Substitutions in an antibody against a cyanobacterial LuxR-type helix-turn-helix protein

Target, an HTH luxR-type domain-containing protein from Cyanobacteriota: MSTVGTPYLLVILEDRYQSTQNLAIAEVDKYRLTRREAEVWLLRRANYSRKDIAAELCISLDTVKKHLKNIHAKQEMTLYME

Starting antibody Fv, with each chain numbered sequentially: VH: QVQLQQPGTDLVKPGASVKLSCKASGYDLTFYATHWVKQRPGQGLEWIGNILPLFDLKNQNEKFKNKATLTVDKSSSTAYMHLSSLTSEDSAVYYCAIGGYKALYWGQGTTLTVSS VL: DIVMTQSQKFMSTSVGDRVSVTCKASQNVDDEFAWYQQKPGQSPKALIYSATNRASGVPDRFTGSGSGTDFTLTISDVQSEDLTEYFCEQHDDKPRTFGGGTKLEIK

In silico complex, binder last:
């Protein structure tokens, strides 16, 4: 099973220096998101619904919810440590 | 300071096409969804579609499938909506909006008038 | 398409009152729902996101409640600048759809 977002994440990493001022990419690094968490987060912050994310990434709605829960926990931990 | 700049008005003849622009500043449009919404007096708001360049994603309301084509020019930081085969039903205010995590943030709109 | 129904097109109120604008979705939209304010001649402005959270810069007299199919925007202590139009919106399923709007008017 592969995600549709794998080629896009690789392109993001290759453009990282130019994109370090981009808030979305900076968030992936700041929160130490995994590859799959990054795909979910980048769609979510672009105002995609949980159902839309599930459809675009070919994963279940429950899996999207689990990723978002993990992402939010990482965001809270990062704010605590700062 | 995020800004979406749209021309205020455009006047076109029936049967023609028009390309409405939405210039983004203060952010990289690659990483945000740009949405297009139509508003006619007394008709409310209709979502036309969106484009998210990061994932090469386009989504469109079936109602506008044969009317509107959405594109982005990253080099000029401008999103475009091409409207074809214009009729008086296409006279409206057209908004672009950025899809952020929380909600849509709207440009000022372009008033399109299609008159014979 | 998910139909968003704002049953009252117009509502009369007075400055200082408490008023509630309702919106019903034709199916469960979870919390993928927002409220927008539109003043005459202006573009819509986000008020409430995720059904219950105030957008940045929105006064706390604006409160969103509900989930699923029934949503309410409550304005406590109505101000003169609040006498304008409000739209609900769902983005749970494509196409994104809006309510028909509710315009608050002086008495």
């Amino acid at each position: 099973m592969s995600t549709v977002g794998t080629p896009y994440l690789l392109v993001i990493l290759e453009d990282r220096y130019q994109s370090t001022q981009n808030l979305a990419i900076a968030e992936v690094d700041k929160y130490r998101l995994t590859r799959r968490e990054a795909e979910v987060w980048l769609l979510r912050r672009a105002n995609y619904s949980r159902k839309d994310i599930a459809a675009e990434l070919c994963i279940s709605l429950d899996t999207v919810k689990k990723h978002l829960k993990n992402i939010h926990a990482k965001q809270e931990m990062t704010l605590y440590m700062e | 300071q995020v800004q979406l700049q749209q021309p205020g008005t455009d006047l076109v003849k029936p049967g023609a096409s028009v390309k409405l622009s939405c210039k983004a500043s203060g952010y990289d449009l690659t990483f945000y969804a740009t949405h297009w919404v139509k508003q006619r007096p007394g008709q409310g708001l209709e979502w036309i579609g969106n484009i998210l360049p990061l994932f090469d994603l386009k989504n469109q309301n079936e109602k506008f499938k044969n009317k509107a084509t959405l594109t982005v020019d990253k080099s000029s930081s401008t999103a475009y909506m091409h409207l074809s085969s214009l009729t008086s039903e296409d006279s409206a205010v057209y908004y672009c909006a950025i899809g952020g995590y929380k909600a849509l943030y709207w440009g000022q709109g372009t008033t399109l008038t299609v008159s014979s | 398409d998910i139909v968003m129904t704002q049953s009252q097109k117009f509502m009369s109120t007075s400055v200082g009152d408490r008023v509630s604008v309702t919106c019903k979705a034709s199916q469960n939209v979870d919390d993928e729902f927002a409220w927008y304010q539109q003043k005459p001649g202006q573009s819509p402005k986000a008020l409430i996101y995720s059904a219950t959270n105030r957008a940045s810069g929105v006064p706390d007299r604006f409160t969103g409640s509900g989930s699923g199919t029934d949503f309410t925007l409550t304005i406590s202590d109505v101000q003169s600048e609040d006498l304008t139009e409000y739209f609900c919106e769902q983005h749970d399923d494509k196409p994104r759809t809006f309510g028909g709007g509710t315009k608050l008017e002086i008495k």

All structures and binding outcomes here are computed, and none has been checked by experiment.

1. What verdict would you give heavy-chain P53L for binding the target? Prediction: Favourable; binding goes up. The proline in CDR-H2 has no stable contact, and leucine only grazes target Y8. Nearby, heavy-chain F55 gains packing against target E39, while heavy-chain L52 loses target A46. So little direct contact hardly explains the gain, but removing the rigid proline may let the loop settle better against the target's helices. P53L is carried forward.

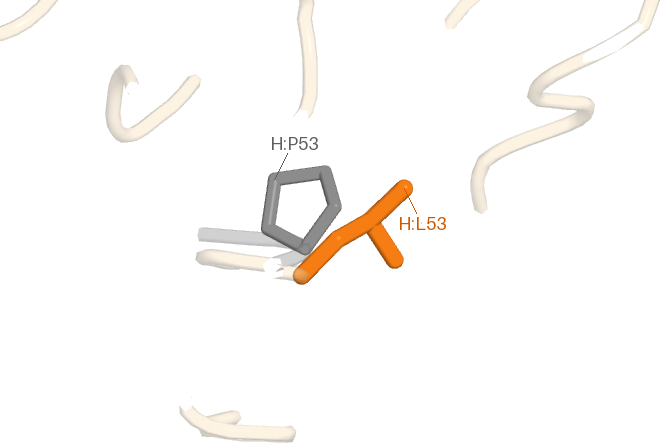
Heavy-chain P53L, with the old side chain gray and the new one orange; target residues are blue in the close-ups, though none is near enough to appear here. These views use one predicted model apiece and draw its polar contacts as dashes; the description keeps to bonds found in a majority of the models.

2. Evaluate heavy-chain F55I: better binder, worse binder, or equivalent? Prediction: Worse binder. This CDR-H2 phenylalanine lies against target V4, E39, L42 and L43, a largely nonpolar patch. Isoleucine gives up all four and packs against target L9 instead. It is just as much a hydrophobic residue, so the likely trouble is that a shorter, branched side chain cannot cover the same surface as a flat ring. New hydrogen bonds from heavy-chain Y101 to target N47 and H72 do not make up the loss, and F55 stays.

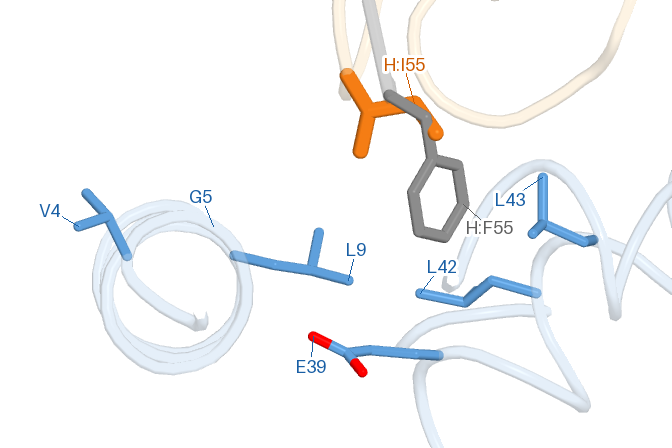
Heavy-chain F55I with target V4, L9, E39, L42 and L43.

3. What is the expected affinity change for the heavy-chain Y101G variant? Prediction: A large decrease. The CDR-H3 tyrosine packs against target W41 and R45 and forms a backbone-to-backbone hydrogen bond with R45. With glycine, no reliable bound arrangement emerges, so its contacts cannot be described. Removing the side chain probably leaves this surface uncovered and loosens the backbone that makes the bond. Y101 is retained.

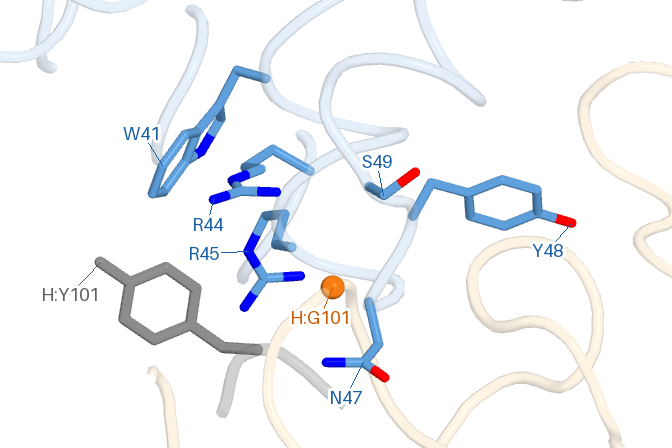
Heavy-chain Y101G, superimposed on the earlier design's pose, with target W41, R44, R45 and N47.

4. Is this binder improved by light-chain D92Q? Prediction: It appears not; binding barely changes. The CDR-L3 aspartate packs against target K51 and forms a salt bridge with it, while its backbone hydrogen-bonds to target S49. Glutamine keeps only the backbone bond. Neighbouring light-chain D93 takes over the bridge to K51, which may cushion the loss, although light-chain D30 also loses its bridge to target R50. The substitution is not kept.

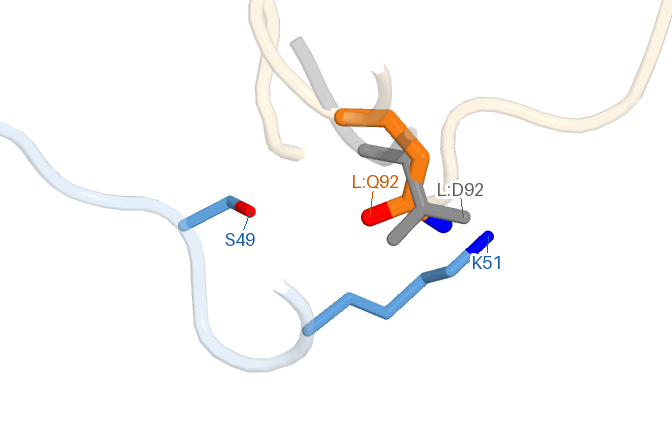
Light-chain D92Q with target S49 and K51.

5. Is light-chain D93S a help, a hindrance, or neither for binding the target? Prediction: A help. With D92 in place, this second CDR-L3 aspartate has no lasting contact, and serine only brushes target K51. The contacts do not account for the improvement. One possibility is that a small neutral residue relieves repulsion in an acidic stretch where D92 already pairs with the lysine. D93S joins P53L in the best design so far.

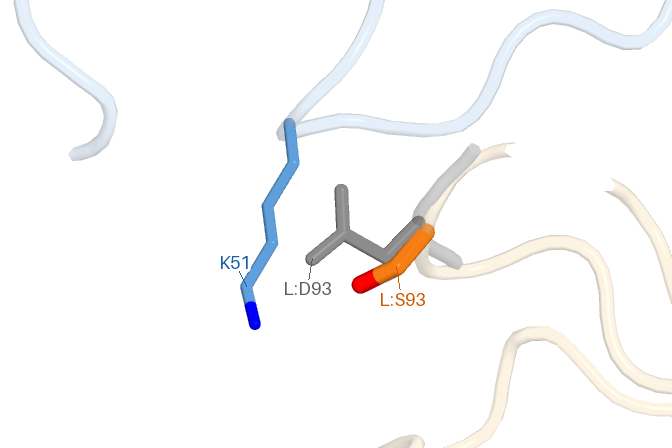
Light-chain D93S with target K51.

6. Following light-chain D30E, how does binding compare with the best design so far? Prediction: It binds comparably. The CDR-L1 aspartate forms a salt bridge with target R50. The longer glutamate preserves it and also reaches target K65, while heavy-chain L54 loses its packing against target Y8. Either acid seems to serve here, and an extra bridge to a flexible lysine may be worth little when water competes for both charges. D30 stays.

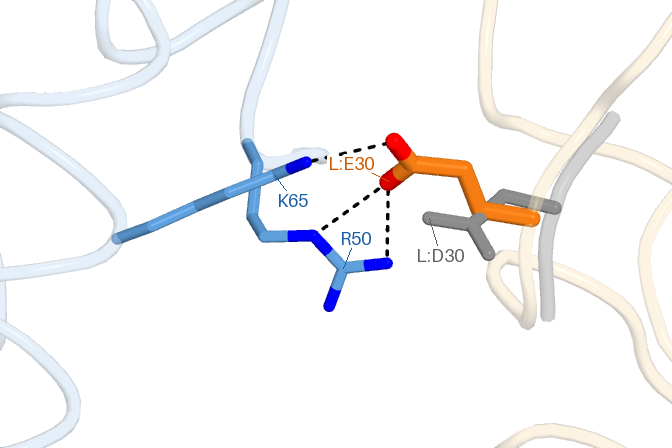
Light-chain D30E with target R50 and K65.

7. What verdict would you give heavy-chain Y101L for binding the target? Prediction: Neutral; binding is about flat. In the model of the best design so far, the tyrosine makes only glancing contact with target R45, less than it made earlier. Leucine packs against target W41, R44 and R45 and makes the backbone bond to R45; heavy-chain G100 also gains a backbone-to-backbone bond with target N47. Taken with the glycine result, this suggests that the position needs nonpolar bulk against the tryptophan and the arginine stems, but not necessarily a ring. Y101 remains.

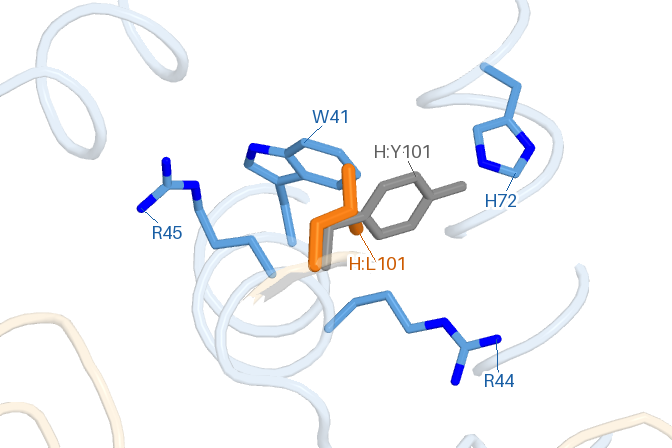
Heavy-chain Y101L with target W41, R44, R45 and H72.

8. Evaluate heavy-chain F55W: better binder, worse binder, or equivalent? Prediction: Worse binder. Phenylalanine here packs against target E39, L42 and L43. Tryptophan keeps E39 and L43 and adds target L9 and I12, but loses L42. Elsewhere, heavy-chain Y32 stops packing against target R45, and the salt bridge from light-chain K94 to target E56 disappears. The larger ring may reach its new partners only by shifting the antibody away from others. The substitution is dropped.

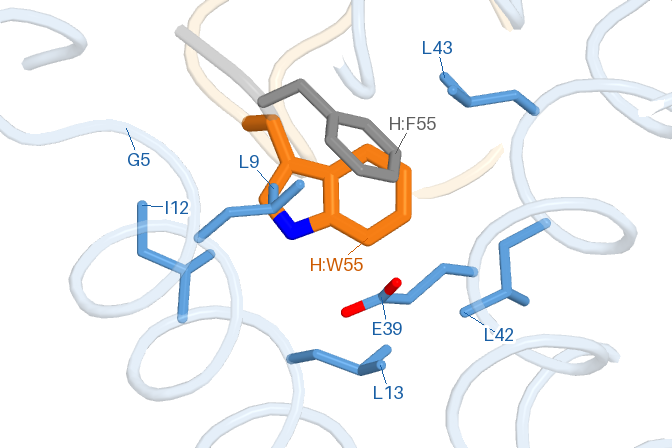
Heavy-chain F55W with target L9, I12, E39, L42 and L43.

9. What is the expected affinity change for the heavy-chain F55Y variant? Prediction: A decrease. Tyrosine keeps the contact with target L43 but trades E39 and L42 for target V4 and Y8. Heavy-chain L54 gains a backbone hydrogen bond to Y8 and packing against target I12, without offsetting the change. The added hydroxyl may be hard to accommodate where the plain ring sat. Since isoleucine and tryptophan also fall short, the patch seems to select for phenylalanine's particular size and shape, and F55 is kept.

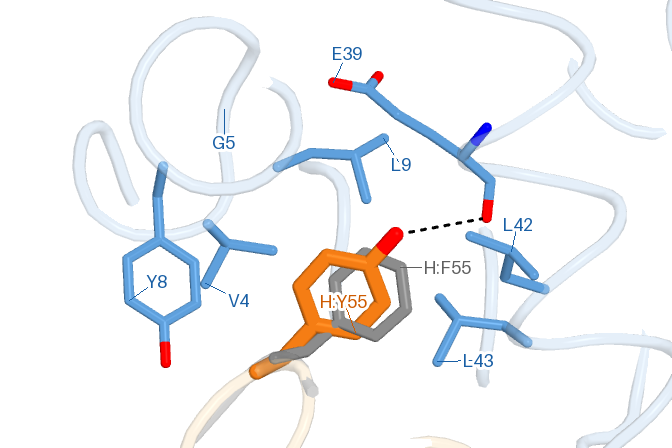
Heavy-chain F55Y with target V4, Y8, E39, L42 and L43.

10. Is this binder improved by light-chain H91K? Prediction: It appears so. The CDR-L3 histidine contributes only a backbone hydrogen bond to target S49. Lysine keeps that bond, packs against S49 and hydrogen-bonds to the backbone of target N47. Its long, flexible side chain can bring a donor to this target loop, which probably outweighs placing a positive charge near target R44.

The heavy chain adjusts too, and this may contribute: its D28 gains a hydrogen bond to target N22 and its F31 packs against target L42, while its Y32 loses target R45 and its L54 loses target Y8. H91K is carried forward with P53L and D93S.

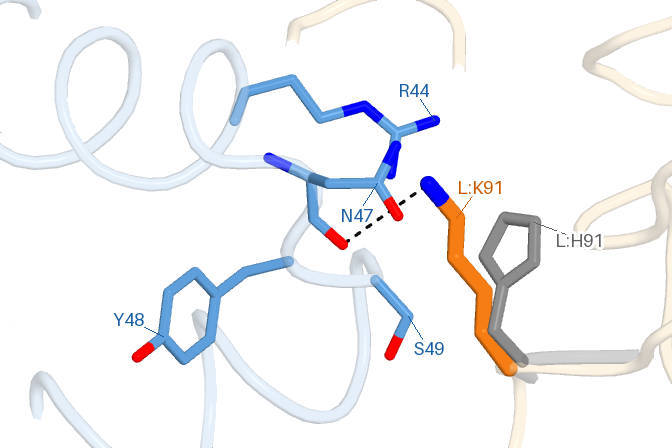
Light-chain H91K with target R44, N47, Y48 and S49.

11. Is light-chain E32Y a help, a hindrance, or neither for binding the target? Prediction: A major hindrance. The CDR-L1 glutamate forms salt bridges with target R44 and R50, packs against target S49 and R50, and hydrogen-bonds to the R50 backbone. The tyrosine variant yields no dependable model of the complex. A bulky neutral ring cannot balance two arginines, and losing the acid may be especially costly now that light-chain K91 also lies near R44. E32 stays.

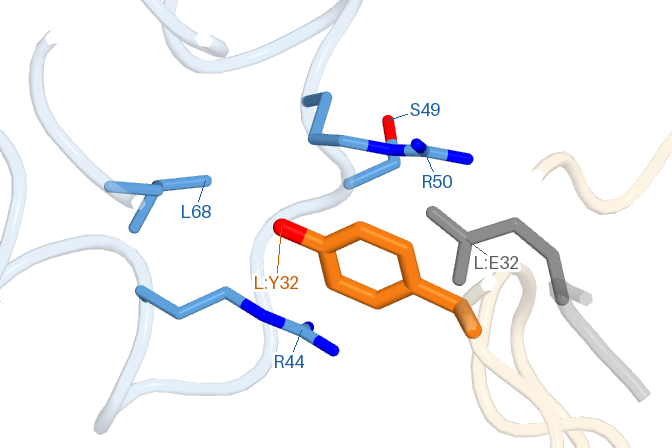
Light-chain E32Y with target R44, S49, R50 and L68.

12. Following heavy-chain G100Q, how does binding compare with the best design so far? Prediction: It binds comparably. This CDR-H3 glycine hydrogen-bonds to target N47 through its backbone, and glutamine does the same without adding a side-chain contact. Heavy-chain N50 gains packing against target Y48, while heavy-chain N59 and light-chain K94 lose their links to target E56. The position appears to act through its main chain and to have room for a side chain. G100 is retained.

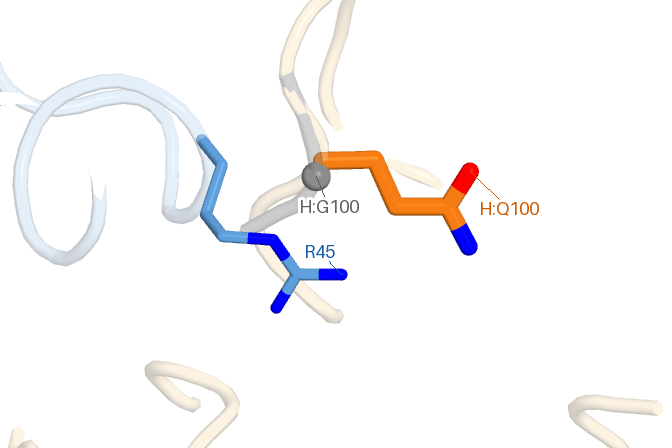
Heavy-chain G100Q with target R45.

13. What verdict would you give heavy-chain A103Q for binding the target? Prediction: Neutral; binding holds roughly level. Alanine and glutamine at this CDR-H3 position both just skim target N47. Light-chain K91 picks up a further hydrogen bond to N47, with no clear benefit. The longer polar side chain apparently finds no useful partner of its own, and the substitution is not kept.

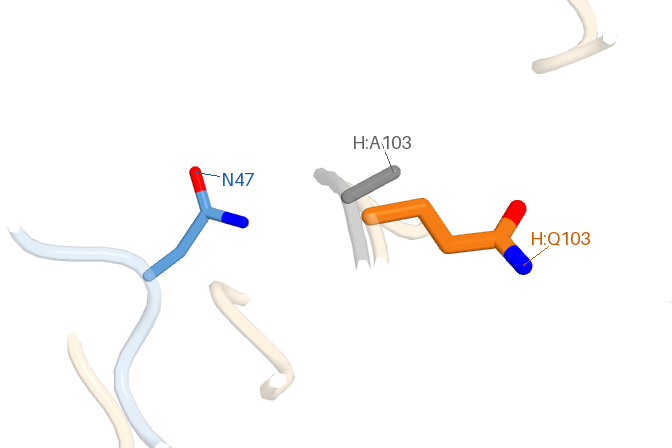
Heavy-chain A103Q with target N47.

14. Evaluate heavy-chain G99T: better binder, worse binder, or equivalent? Prediction: Worse binder. This CDR-H3 glycine sits in light contact with target R45, A46 and N47. Threonine packs against A46 and N47 and hydrogen-bonds to the A46 backbone. However, heavy-chain G100 loses its backbone bond to N47, and heavy-chain Y101 loses its packing against target R44. A branched side chain in this close space probably displaces the next residues of the loop, costing more than its own contacts return. G99 stays.

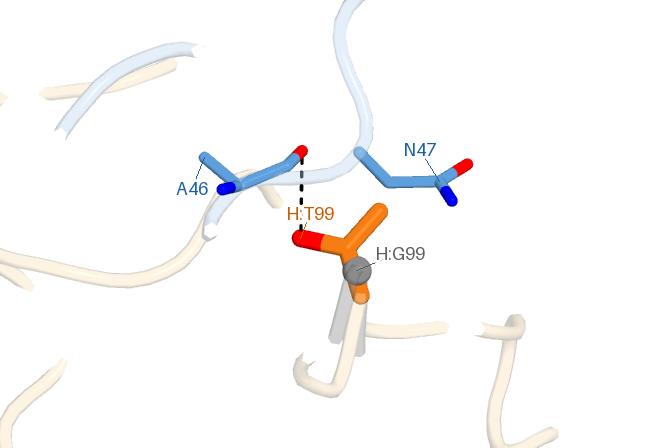
Heavy-chain G99T with target A46 and N47.

15. What is the expected affinity change for the heavy-chain G100S variant? Prediction: None to speak of. Serine preserves the backbone hydrogen bond to target N47 and adds no contact. As with glutamine, the bridge from light-chain K94 to target E56 is lost at no evident net cost. Both results suggest that this position tolerates a polar side chain as long as its backbone bond survives. The substitution is not kept.

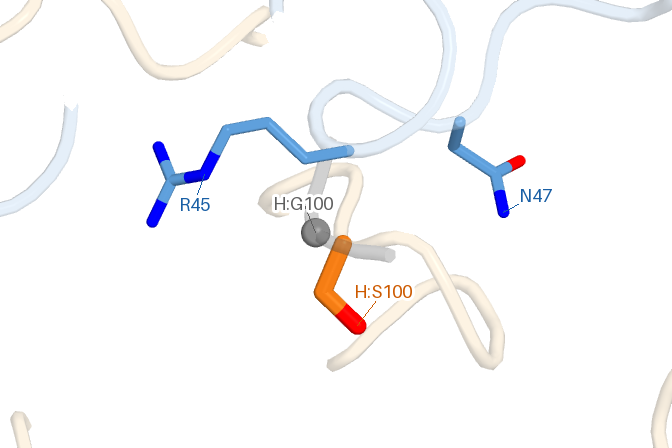
Heavy-chain G100S with target R45 and N47.

The best design overall carries heavy-chain P53L with light-chain H91K and D93S. It is predicted to bind far better than the starting antibody, with moderate confidence in the modelled interface.

Final sequence: VH: QVQLQQPGTDLVKPGASVKLSCKASGYDLTFYATHWVKQRPGQGLEWIGNILLLFDLKNQNEKFKNKATLTVDKSSSTAYMHLSSLTSEDSAVYYCAIGGYKALYWGQGTTLTVSS VL: DIVMTQSQKFMSTSVGDRVSVTCKASQNVDDEFAWYQQKPGQSPKALIYSATNRASGVPDRFTGSGSGTDFTLTISDVQSEDLTEYFCEQKDSKPRTFGGGTKLEIK

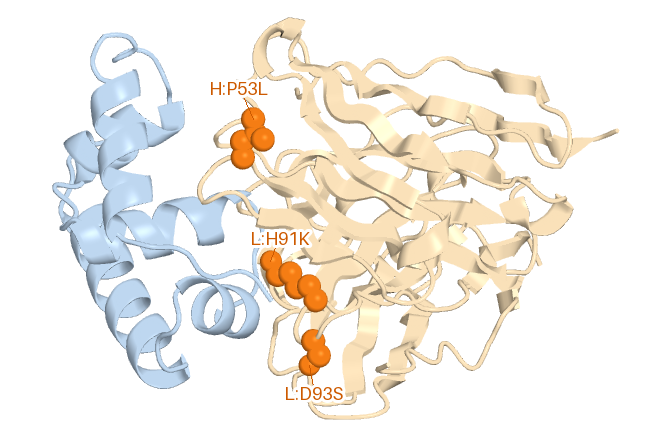
The whole final complex, with the target pale blue, the antibody pale orange and the side chains that differ from the start shown as orange spheres.

Against this target, the predictions favour acidic side chains facing its basic residues. Light-chain E32 bridges target R44 and R50 and should not be traded for tyrosine. Light-chain D30 and D31 also pair with R50, and glutamate serves equally at position 30. One acid appears sufficient near target K51, with serine preferred over aspartate at light-chain 93.

At the target's N47 to S49 loop, the predictions favour hydrogen bonding, supplied by light-chain K91 and R96 and the backbone of heavy-chain 100. Heavy-chain 99 is best left as glycine, whereas heavy-chain 100 and 103 accept the polar substitutions tried without gaining from them.

On the target's helices, the predictions favour well-fitted nonpolar side chains: phenylalanine at heavy-chain 55 against target E39 and L43, leucine over proline at heavy-chain 53, and tyrosine or leucine at heavy-chain 101 against target W41 and R45. Avoid glycine at heavy-chain 101, isoleucine, tryptophan or tyrosine at heavy-chain 55, and added bulk that wins contacts at its neighbours' expense.